# Nanobody variants against a Burkholderia DUF2218 protein

## The starting design and its site

The starting design is a 120-residue nanobody (VHH) that sits on a mostly helical surface of a DUF2218 domain-containing protein from Burkholderia. All structures and effects on binding are computed rather than measured, and they may be mistaken.

Target sequence: MTARTMPNAQPAPFVSTAELTLPQADRVLFKLCKHYAIKVPVVFDEHRATVDFPYGVCRMLRTDDQLSLRCEADAADKLAQIQYVMDEHLALMSRNRQLVVEWQRA

Starting design: QVQLVESGGGLVQAGGSLRLSCAASGFTVDDFGMAWFRRAPGKEREFVAYIWPLGSSTEYTDSVKGRFTISRDHAKNTVSLQMNSLRPEDTAVYYCAKGRPGGRRSYDYWGQGTRVTVSA

Computed backbone of the complex, before any changes:
């Protein structure tokens, strides 16, 4: 019998998530997507978005003023890069320099 | 292995222009916030201009708004500061800085600086 092979050390994708309550989250989502679309592929509507960064992907889902974020990359430093870019732009687009995004490693 | 090298400084008369350049190695400038700071004789380093990662959003200190423009060139992996309508109070050593991952508006690498002197 073939051994049920464990995949050779291909790690699971590095994943982190965040949940935010943002005033005017619909505007924040729109501003983020318009901004990112200048430089990278973005598919979005009023409620969800997928941003294809060079270092991985970020998916967003908005329900009212709640914004759920899920970022994936194939390396920890790439995931950290997505988080950094998201931190910078969420603070900018929400006009809240005190905004803290609490990323949870999944 | 991260390096930032500024160039383009010099002596210029008031009202003139200079373009500073910051050549980056060891990272891609588009991926990080990038900034220019300056230190005038006898003063502490002060913020001049910032450009957000992955885009063209910018911020300037009030005294340079409308006169200075920060930009980046992906193909050359450089950040530039176009300085127009220069004034004697713009005299300083200008530094390029790379944004720190995990921090906002904090910087982990700096260049050696390029001197700008604006004569009356």
């Amino acid at each position: 019998m073939t051994a049920r092979t464990m995949p050779n050390a291909q790690p699971a994708p590095f994943v982190s998530t965040a949940e935010l309550t943002l005033p005017q989250a619909d505007r924040v989502l729109f501003k983020l997507c318009k901004h990112y679309a200048i430089k990278v592929p973005v598919v979005f509507d009023e409620h969800r978005a997928t941003v294809d960064f060079p270092y991985g992907v970020c998916r967003m889902l908005r329900t009212d003023d709640q914004l759920s974020l899920r970022c994936e990359a194939d390396a920890a430093d790439k995931l950290a890069q997505i988080q950094y870019v998201m931190d910078e732009h969420l603070a900018l687009m929400s006009r809240n320099r005190q905004l803290v995004v609490e990323w949870q490693r999944a | 292995q991260v390096q930032l090298v500024e160039s383009g400084g010099g002596l210029v008369q008031a009202g003139g222009s200079l373009r500073l350049s910051c050549a980056a190695s060891g990272f891609t400038v588009d991926d990080f916030g990038m900034a220019w700071f300056r230190r005038a004789p006898g003063k502490e380093r002060e913020f001049v201009a910032y450009i957000w990662p992955l885009g063209s959003s910018t911020e300037y200190t009030d005294s340079v708004k409308g006169r200075f423009t920060i930009s980046r060139d992906h193909a050359k992996n450089t950040v530039s500061l176009q300085m127009n309508s220069l004034r004697p109070e713009d005299t300083a050593v200008y530094y390029c800085a790379k944004g720190r991952p995990g921090g906002r508006r904090s910087y982990d690498y700096w260049g050696q600086g390029t001197r700008v002197t604006v004569s009356a």

Residues are numbered sequentially along each chain, not by an antibody numbering scheme.

All three binding loops of the nanobody reach the target. In CDR1, D30 forms a salt bridge with target K39, F32 rests against target Q81, and the backbones of D31 and G33 hydrogen-bond to target Q81 and Y84, respectively. In CDR2, Y50 hydrogen-bonds to target E88, W52 and P53 cover the helical stretch from target Y84 to L92, and L54 lies against target F53 and V85. In CDR3, R104 runs along target D87, E88 and A91 and hydrogen-bonds to the backbone of target L99, while R105 sits near another positive charge, target R97.

Each round edits the working design, the highest-ranked sequence up to that point, and is judged against it.

## CDR2 and the loops beside the target helix

Round 1 makes the edit W52Y in CDR2 and gives a predicted gain. The tryptophan lies against target E88, H89 and L92 and hydrogen-bonds to the E88 backbone, whereas the tyrosine keeps only the packing with E88 and L92. Hydrogen bonds appear elsewhere, from binder D31 to target Y55 and from binder S57 to target H35, so the benefit may come from how the surrounding loops settle. Y52 enters the working design.

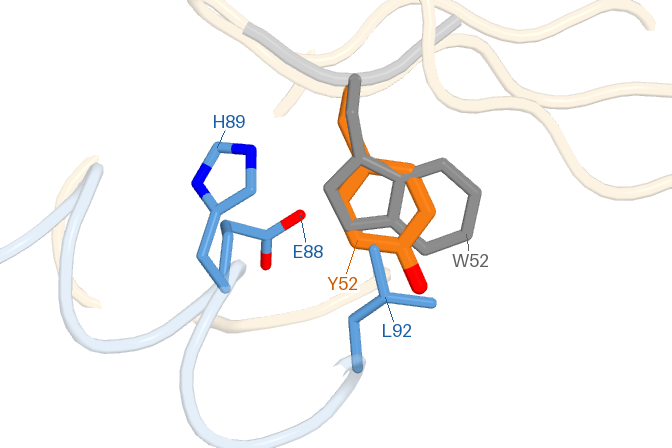
W52Y beside target E88, H89 and L92, with the old side chain in gray, the new one in orange and target residues in blue. The close-ups each come from a single predicted structure, whose polar contacts are dashed; the text counts only contacts that most of the models share.

In round 2, P101T in CDR3 comes out far behind in the prediction. The proline only grazes target Y84, yet the threonine variant cannot be placed reliably on the target. Proline restricts the backbone, so its value may lie in shaping the loop. P101 stays.

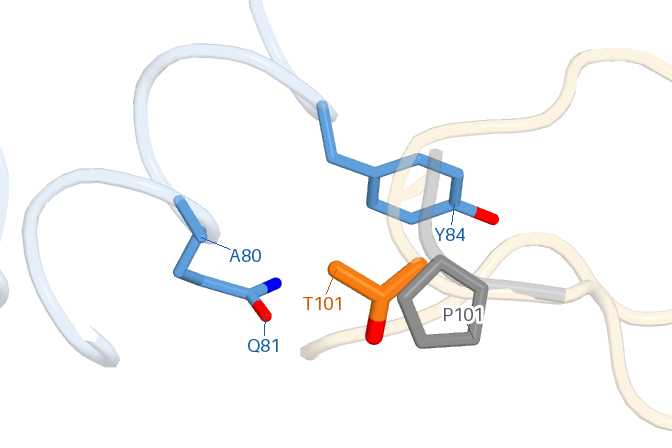
P101T, laid onto the earlier design's pose, near target A80, Q81 and Y84.

Round 3 tests E59D in CDR2, and the predicted ranking is essentially unchanged. The glutamate forms a salt bridge with target R97, while the aspartate, one methylene shorter, makes no lasting contact. This suggests that the salt bridge contributes little, as is common for ion pairs exposed to water. The working design keeps E59.

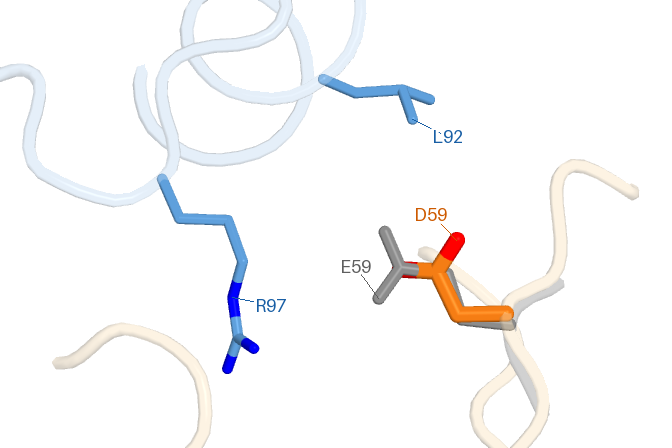
E59D with target L92 and R97.

Round 4 pairs D31V with F32Y in CDR1, for a large predicted loss. Binder D31 lies against target Y55, hydrogen-bonds to it, and reaches target Q81 through its backbone, while F32 lightly touches target Q81 and Y84. The variant has no dependable binding arrangement. Valine cannot make a side-chain hydrogen bond and tyrosine adds a hydroxyl that needs room, so either edit could be responsible. Neither is kept.

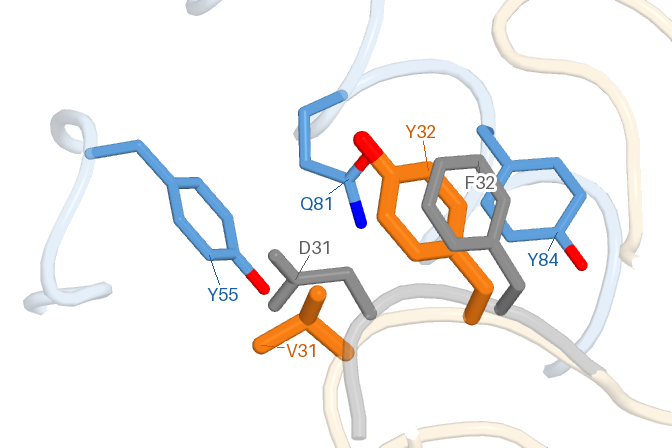
D31V and F32Y near target Y55, Q81 and Y84.

With Y52F in round 5, the design ranks lower. The tyrosine rests on target E88 and L92, and with phenylalanine the nanobody's placement becomes uncertain. The two rings differ only by a hydroxyl, but that group has no identified hydrogen bond to the target, so the contacts do not explain the loss. The edit is dropped.

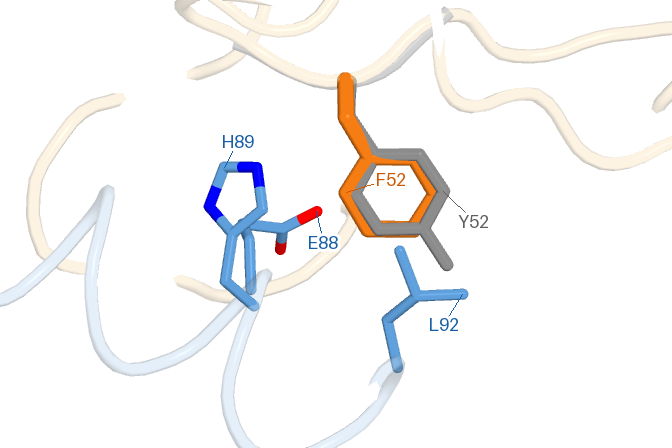
Y52F beside target E88, H89 and L92.

Round 6 combines Y50N in CDR2 with P101N in CDR3 and is computed to be strongly unfavorable. Beforehand, binder Y50 hydrogen-bonds to target E88 and P101 brushes target Y84; afterward, no well-defined complex emerges. Asparagine may be too short to reach as the tyrosine does, and it lacks proline's rigidity, but the two effects cannot be separated. Both original residues remain.

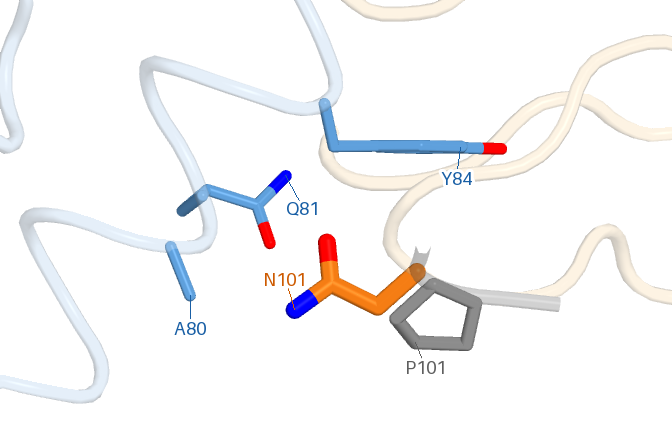
P101N, superimposed on the earlier design's pose, with target A80, Q81 and Y84.

In round 7, R100G in CDR3 gives a predicted loss. The arginine makes only a glancing contact with target Y84, and the glycine variant has no reliable position on the target. With so little direct contact at stake, added backbone flexibility is a plausible cause. The edit is not carried forward.

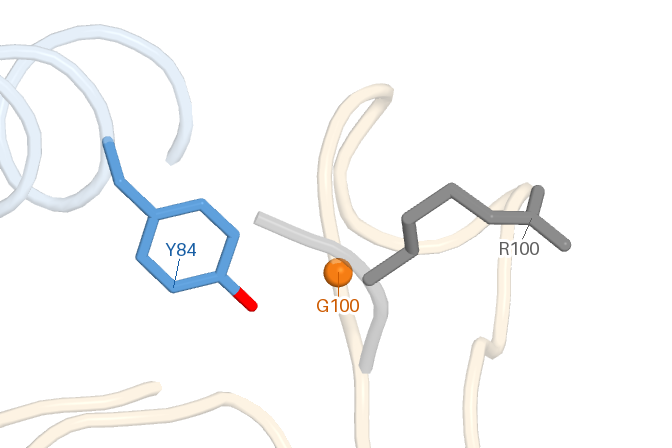
R100G near target Y84.

## CDR2 against target E88, H89 and L92

Round 8 introduces Y52E, which ranks far lower. The tyrosine's packing with target E88 and L92 gives way to an unresolved binding arrangement. Glutamate would bring a negative charge close to the acidic E88 and the nonpolar L92, probably a poor match for both. The working design is unchanged.

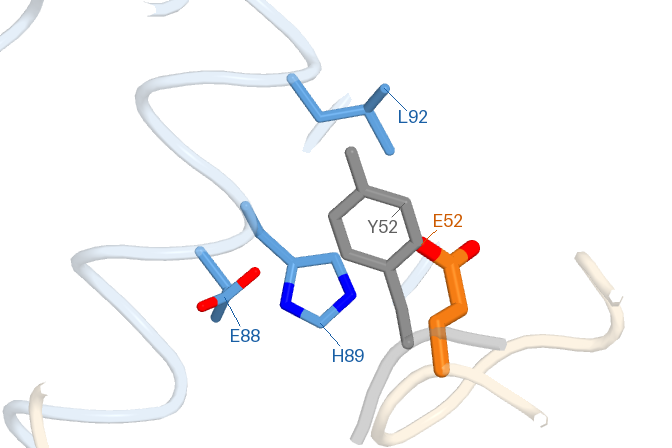
Y52E with target E88, H89 and L92.

Y52R and P53G, made together in round 9, come out far behind in the prediction. Binder Y52 contacts target E88 and L92, and P53 sits against target Y84, E88 and H89, but the variant cannot be positioned with confidence. Arginine might seem a natural partner for E88, yet any such benefit fails to rescue a variant that also loses the proline's surface and stiffness. The share of each edit is unknown, and both are set aside.

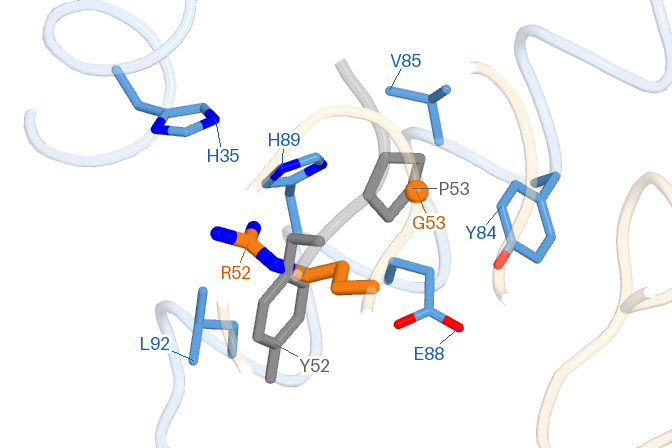
Y52R and P53G among target H35, Y84, V85, E88, H89 and L92.

In round 10, Y52V is computed to be favorable. Where the tyrosine meets target E88 and L92, the valine meets H89 and L92. Target E88 also changes partners in CDR3, losing its packing with binder R104 and gaining a salt bridge with binder R105. A compact nonpolar side chain seems to fit this part of the helix, although neither size nor hydrophobicity alone explains why phenylalanine trails tyrosine. The working design now carries V52.

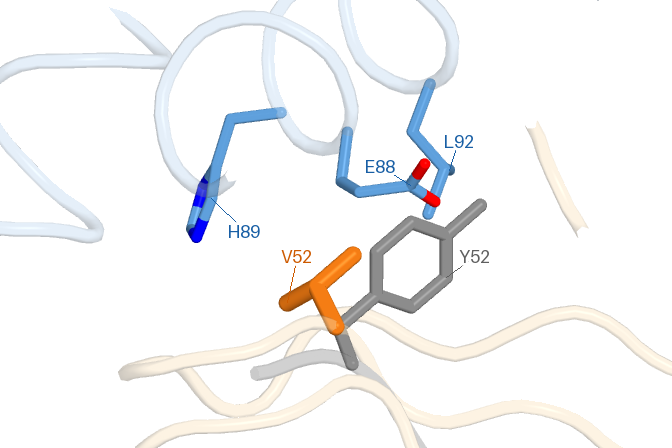
Y52V beside target E88, H89 and L92.

Round 11 applies V52G and L54F, and the result is a large predicted loss. Binder V52 covers target H89 and L92, while L54 nestles against target V40 and F53 and hydrogen-bonds through its backbone to target H89. No trustworthy placement is found for the variant. Glycine may leave a gap and phenylalanine may crowd the leucine's site, but neither is tested alone. V52 and L54 stay.

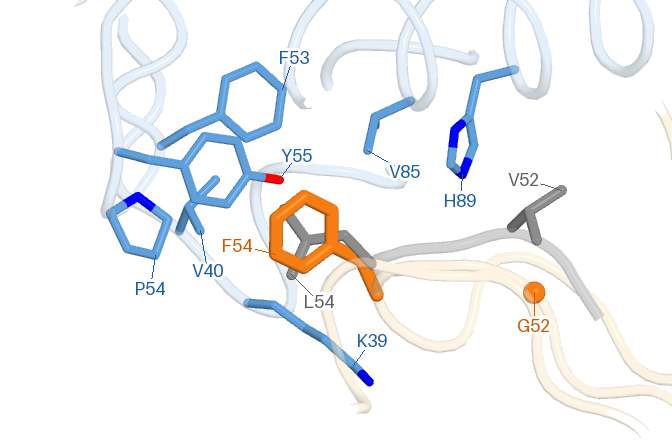
L54F and V52G, with target residues including V40, F53, Y55, V85 and H89.

## CDR3 from target Y84 to the R97 loop

Round 12 repeats P101T, now alongside V52, and the variant again ranks far lower. Here the proline is seated against target Y84, and threonine leaves the complex poorly defined. The same result in two backgrounds supports a role for the proline ring in packing, loop shape or both. P101 is retained.

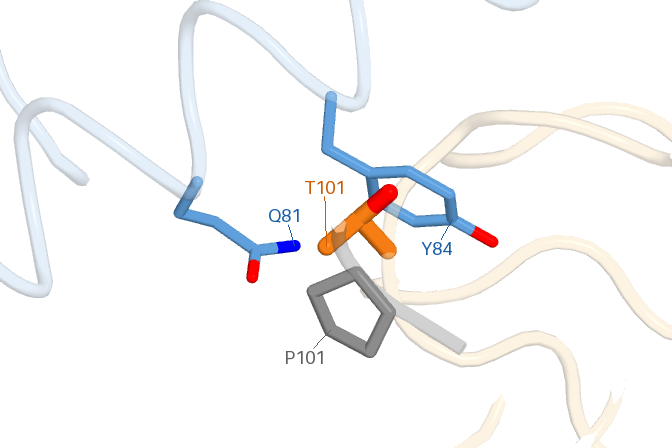
P101T, overlaid on the earlier design's pose, next to target Q81 and Y84.

G102A, in round 13, is computed to be strongly unfavorable. The glycine just reaches target Y84, the alanine has no persistent contact, and binder V52 loses its packing with target L92. Glycine permits backbone angles and tight spaces that alanine does not, so the added methyl group may distort CDR3 and shift the neighboring loop. The working design keeps G102.

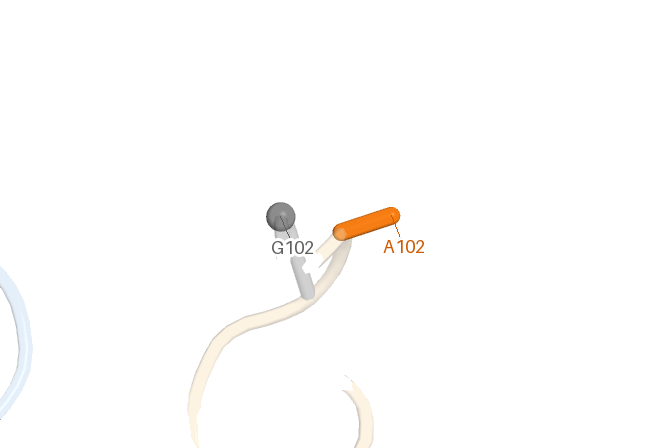
G102A, with no target residue close enough to be drawn.

Round 14 makes the edit R104K, which comes out ahead in the prediction. The arginine hydrogen-bonds to the backbone of target L99, whereas the lysine hydrogen-bonds to target Q98 and lies against target V100. Both are positively charged, so the difference probably reflects how lysine's smaller end group fits along this stretch. K104 is carried forward.

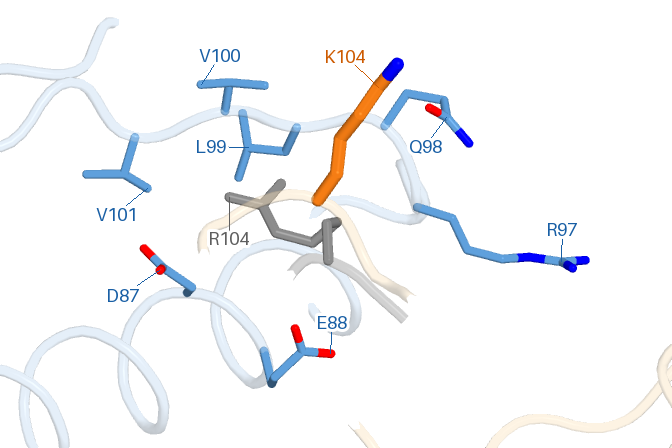
R104K with target D87, E88 and the stretch from R97 to V101.

## The surface around target Y36, Y55 and H89

Round 15 combines G55T in CDR2 with R100S in CDR3 and yields a predicted gain. Binder G55 only skims target K39 and H89, while the threonine fits against target Y36 and H89 and hydrogen-bonds to H89. Binder S100, like the arginine, hardly contacts target Y84. Elsewhere, the backbones of binder P53 and L54 give up their hydrogen bonds to target H89, and binder S57 loses its packing with target L92. Threonine, offering both a methyl group and a hydroxyl, is a plausible contributor, but the edits are not separated here. Both enter the working design.

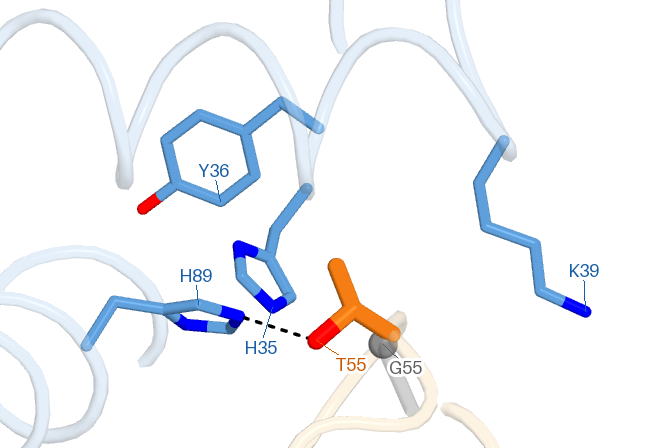
G55T among target H35, Y36, K39 and H89.

In round 16, V52G with P101T ranks far lower. The edits remove the valine that meets target H89 and L92 and the proline that meets target Y84, and the variant finds no convincing placement. P101T alone gives large predicted losses in earlier rounds, so this result says little about glycine at binder position 52. Neither edit is adopted.

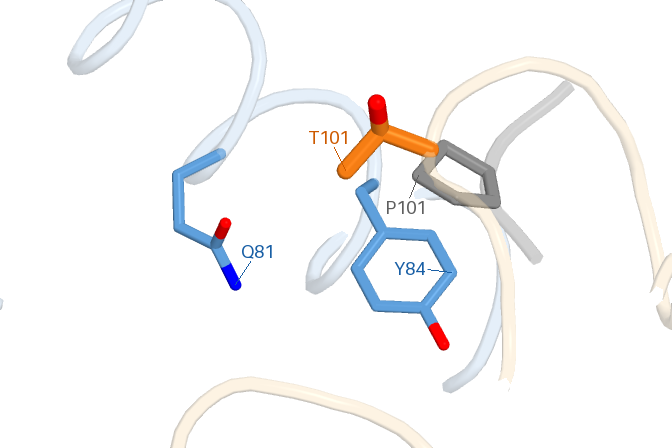
P101T near target Q81 and Y84.

Round 17 tests L54G and T55I in CDR2, a pair computed to be strongly unfavorable. The leucine fills a hydrophobic patch formed by target Y36, V40, F53 and V85, whereas the glycine merely brushes target Y55. Isoleucine keeps the threonine's packing with target Y36 and H89 but loses the hydrogen bond. The bonds from binder D31 to target Y55 and from binder S57 to target H35 also disappear. New contacts of binder F47 with target R97 and binder E59 with target L92 do not compensate. The nanobody appears to shift on the target, though neither edit can be blamed alone. L54 and T55 remain.

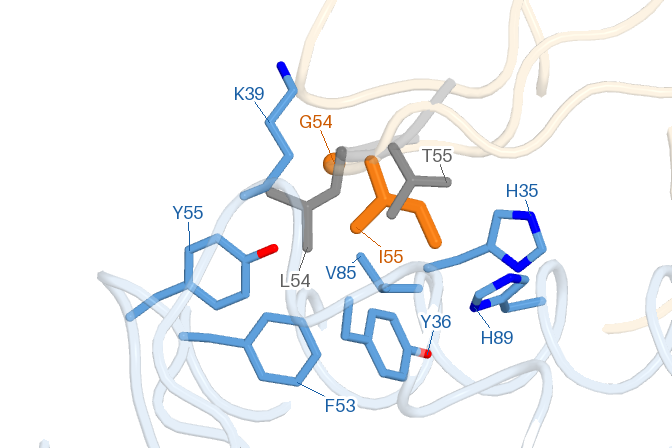
T55I and L54G, with target residues including Y36, F53, Y55, V85 and H89.

D31I, the CDR1 edit in round 18, brings a large predicted loss. The aspartate hydrogen-bonds to target Y55 and, through its backbone, to target Q81; with isoleucine, the binding arrangement is uncertain. A branched nonpolar side chain cannot accept a hydrogen bond from tyrosine, which may explain this result and is consistent with the valine-containing variant of round 4. D31 stays.

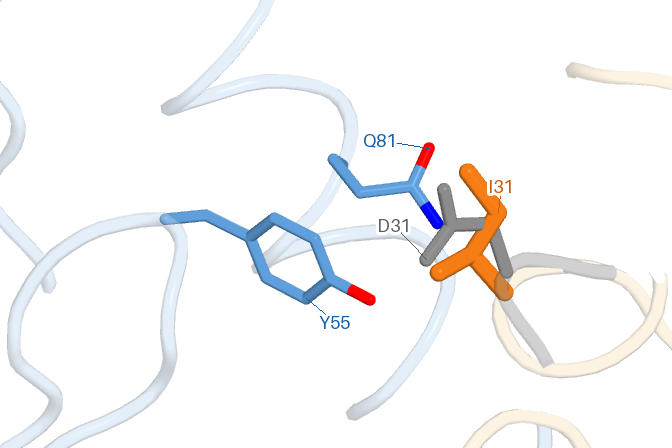
D31I, laid onto the earlier design's pose, with target Y55 and Q81.

Round 19 pairs T55G with R105G and comes out behind in the prediction. Glycine at binder position 55 trades the threonine's packing and hydrogen bond for faint contact with target K39 and H89, although the backbone bond from binder P53 to target H89 returns. In CDR3, G105 removes the positive charge near target R97 and has no stable contact of its own. Any relief of repulsion is apparently outweighed, perhaps by the missing threonine or by a looser CDR3. Neither edit is kept.

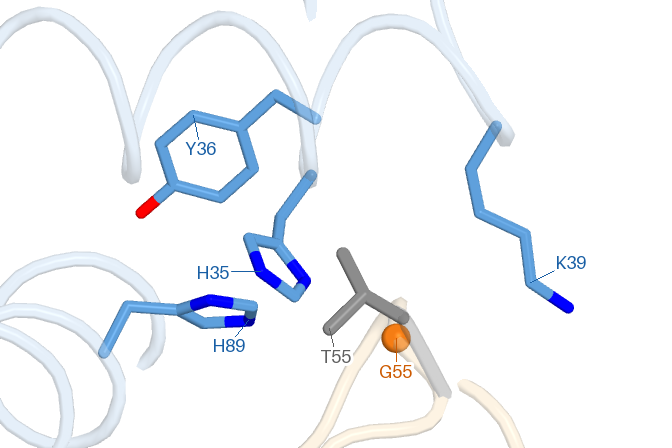
T55G beside target H35, Y36, K39 and H89.

## The whole interface

The highest-ranked design is the working design from round 15. It differs from the start by W52V, G55T, R100S and R104K, comes out far ahead of it in the prediction, and has a confidently modelled interface.

Final design: QVQLVESGGGLVQAGGSLRLSCAASGFTVDDFGMAWFRRAPGKEREFVAYIVPLTSSTEYTDSVKGRFTISRDHAKNTVSLQMNSLRPEDTAVYYCAKGSPGGKRSYDYWGQGTRVTVSA

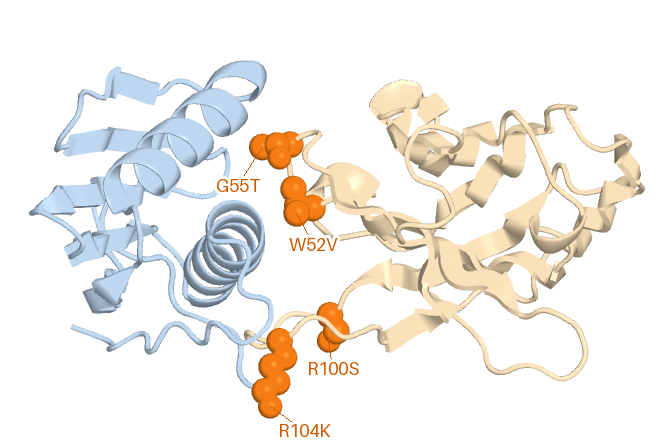
The final complex, with the target in pale blue, the binder in pale orange and the side chains that differ from the start as orange spheres.

## What the target wants from a binder

The predictions favor a CDR2 that fits closely against the helix from target Y84 to L92 and the adjoining hydrophobic patch. Valine ranks highest of the residues tried at binder position 52, facing target H89 and L92. The favored loop also has Y50 hydrogen-bonding to target E88, P53 on the helix, L54 among target Y36, V40, F53 and V85, and T55 both packing and hydrogen-bonding at target H89. Support for these four binder residues comes only from paired edits.

In the flanking loops, the predictions favor D31 as a polar partner for target Y55, and P101 and G102 near target Y84. Lysine ranks above arginine at binder position 104, although its contacts are not among those seen in the final interface. Serine is tolerated at binder position 100, and the salt bridge from binder E59 to target R97 appears dispensable.

The predictions disfavor glutamate or phenylalanine at binder position 52, a branched nonpolar residue at 31, glycine at 100, and the tested replacements of P101 and G102. Those CDR3 results show that a residue with little direct contact is not necessarily free to change, probably because it holds the loop in shape.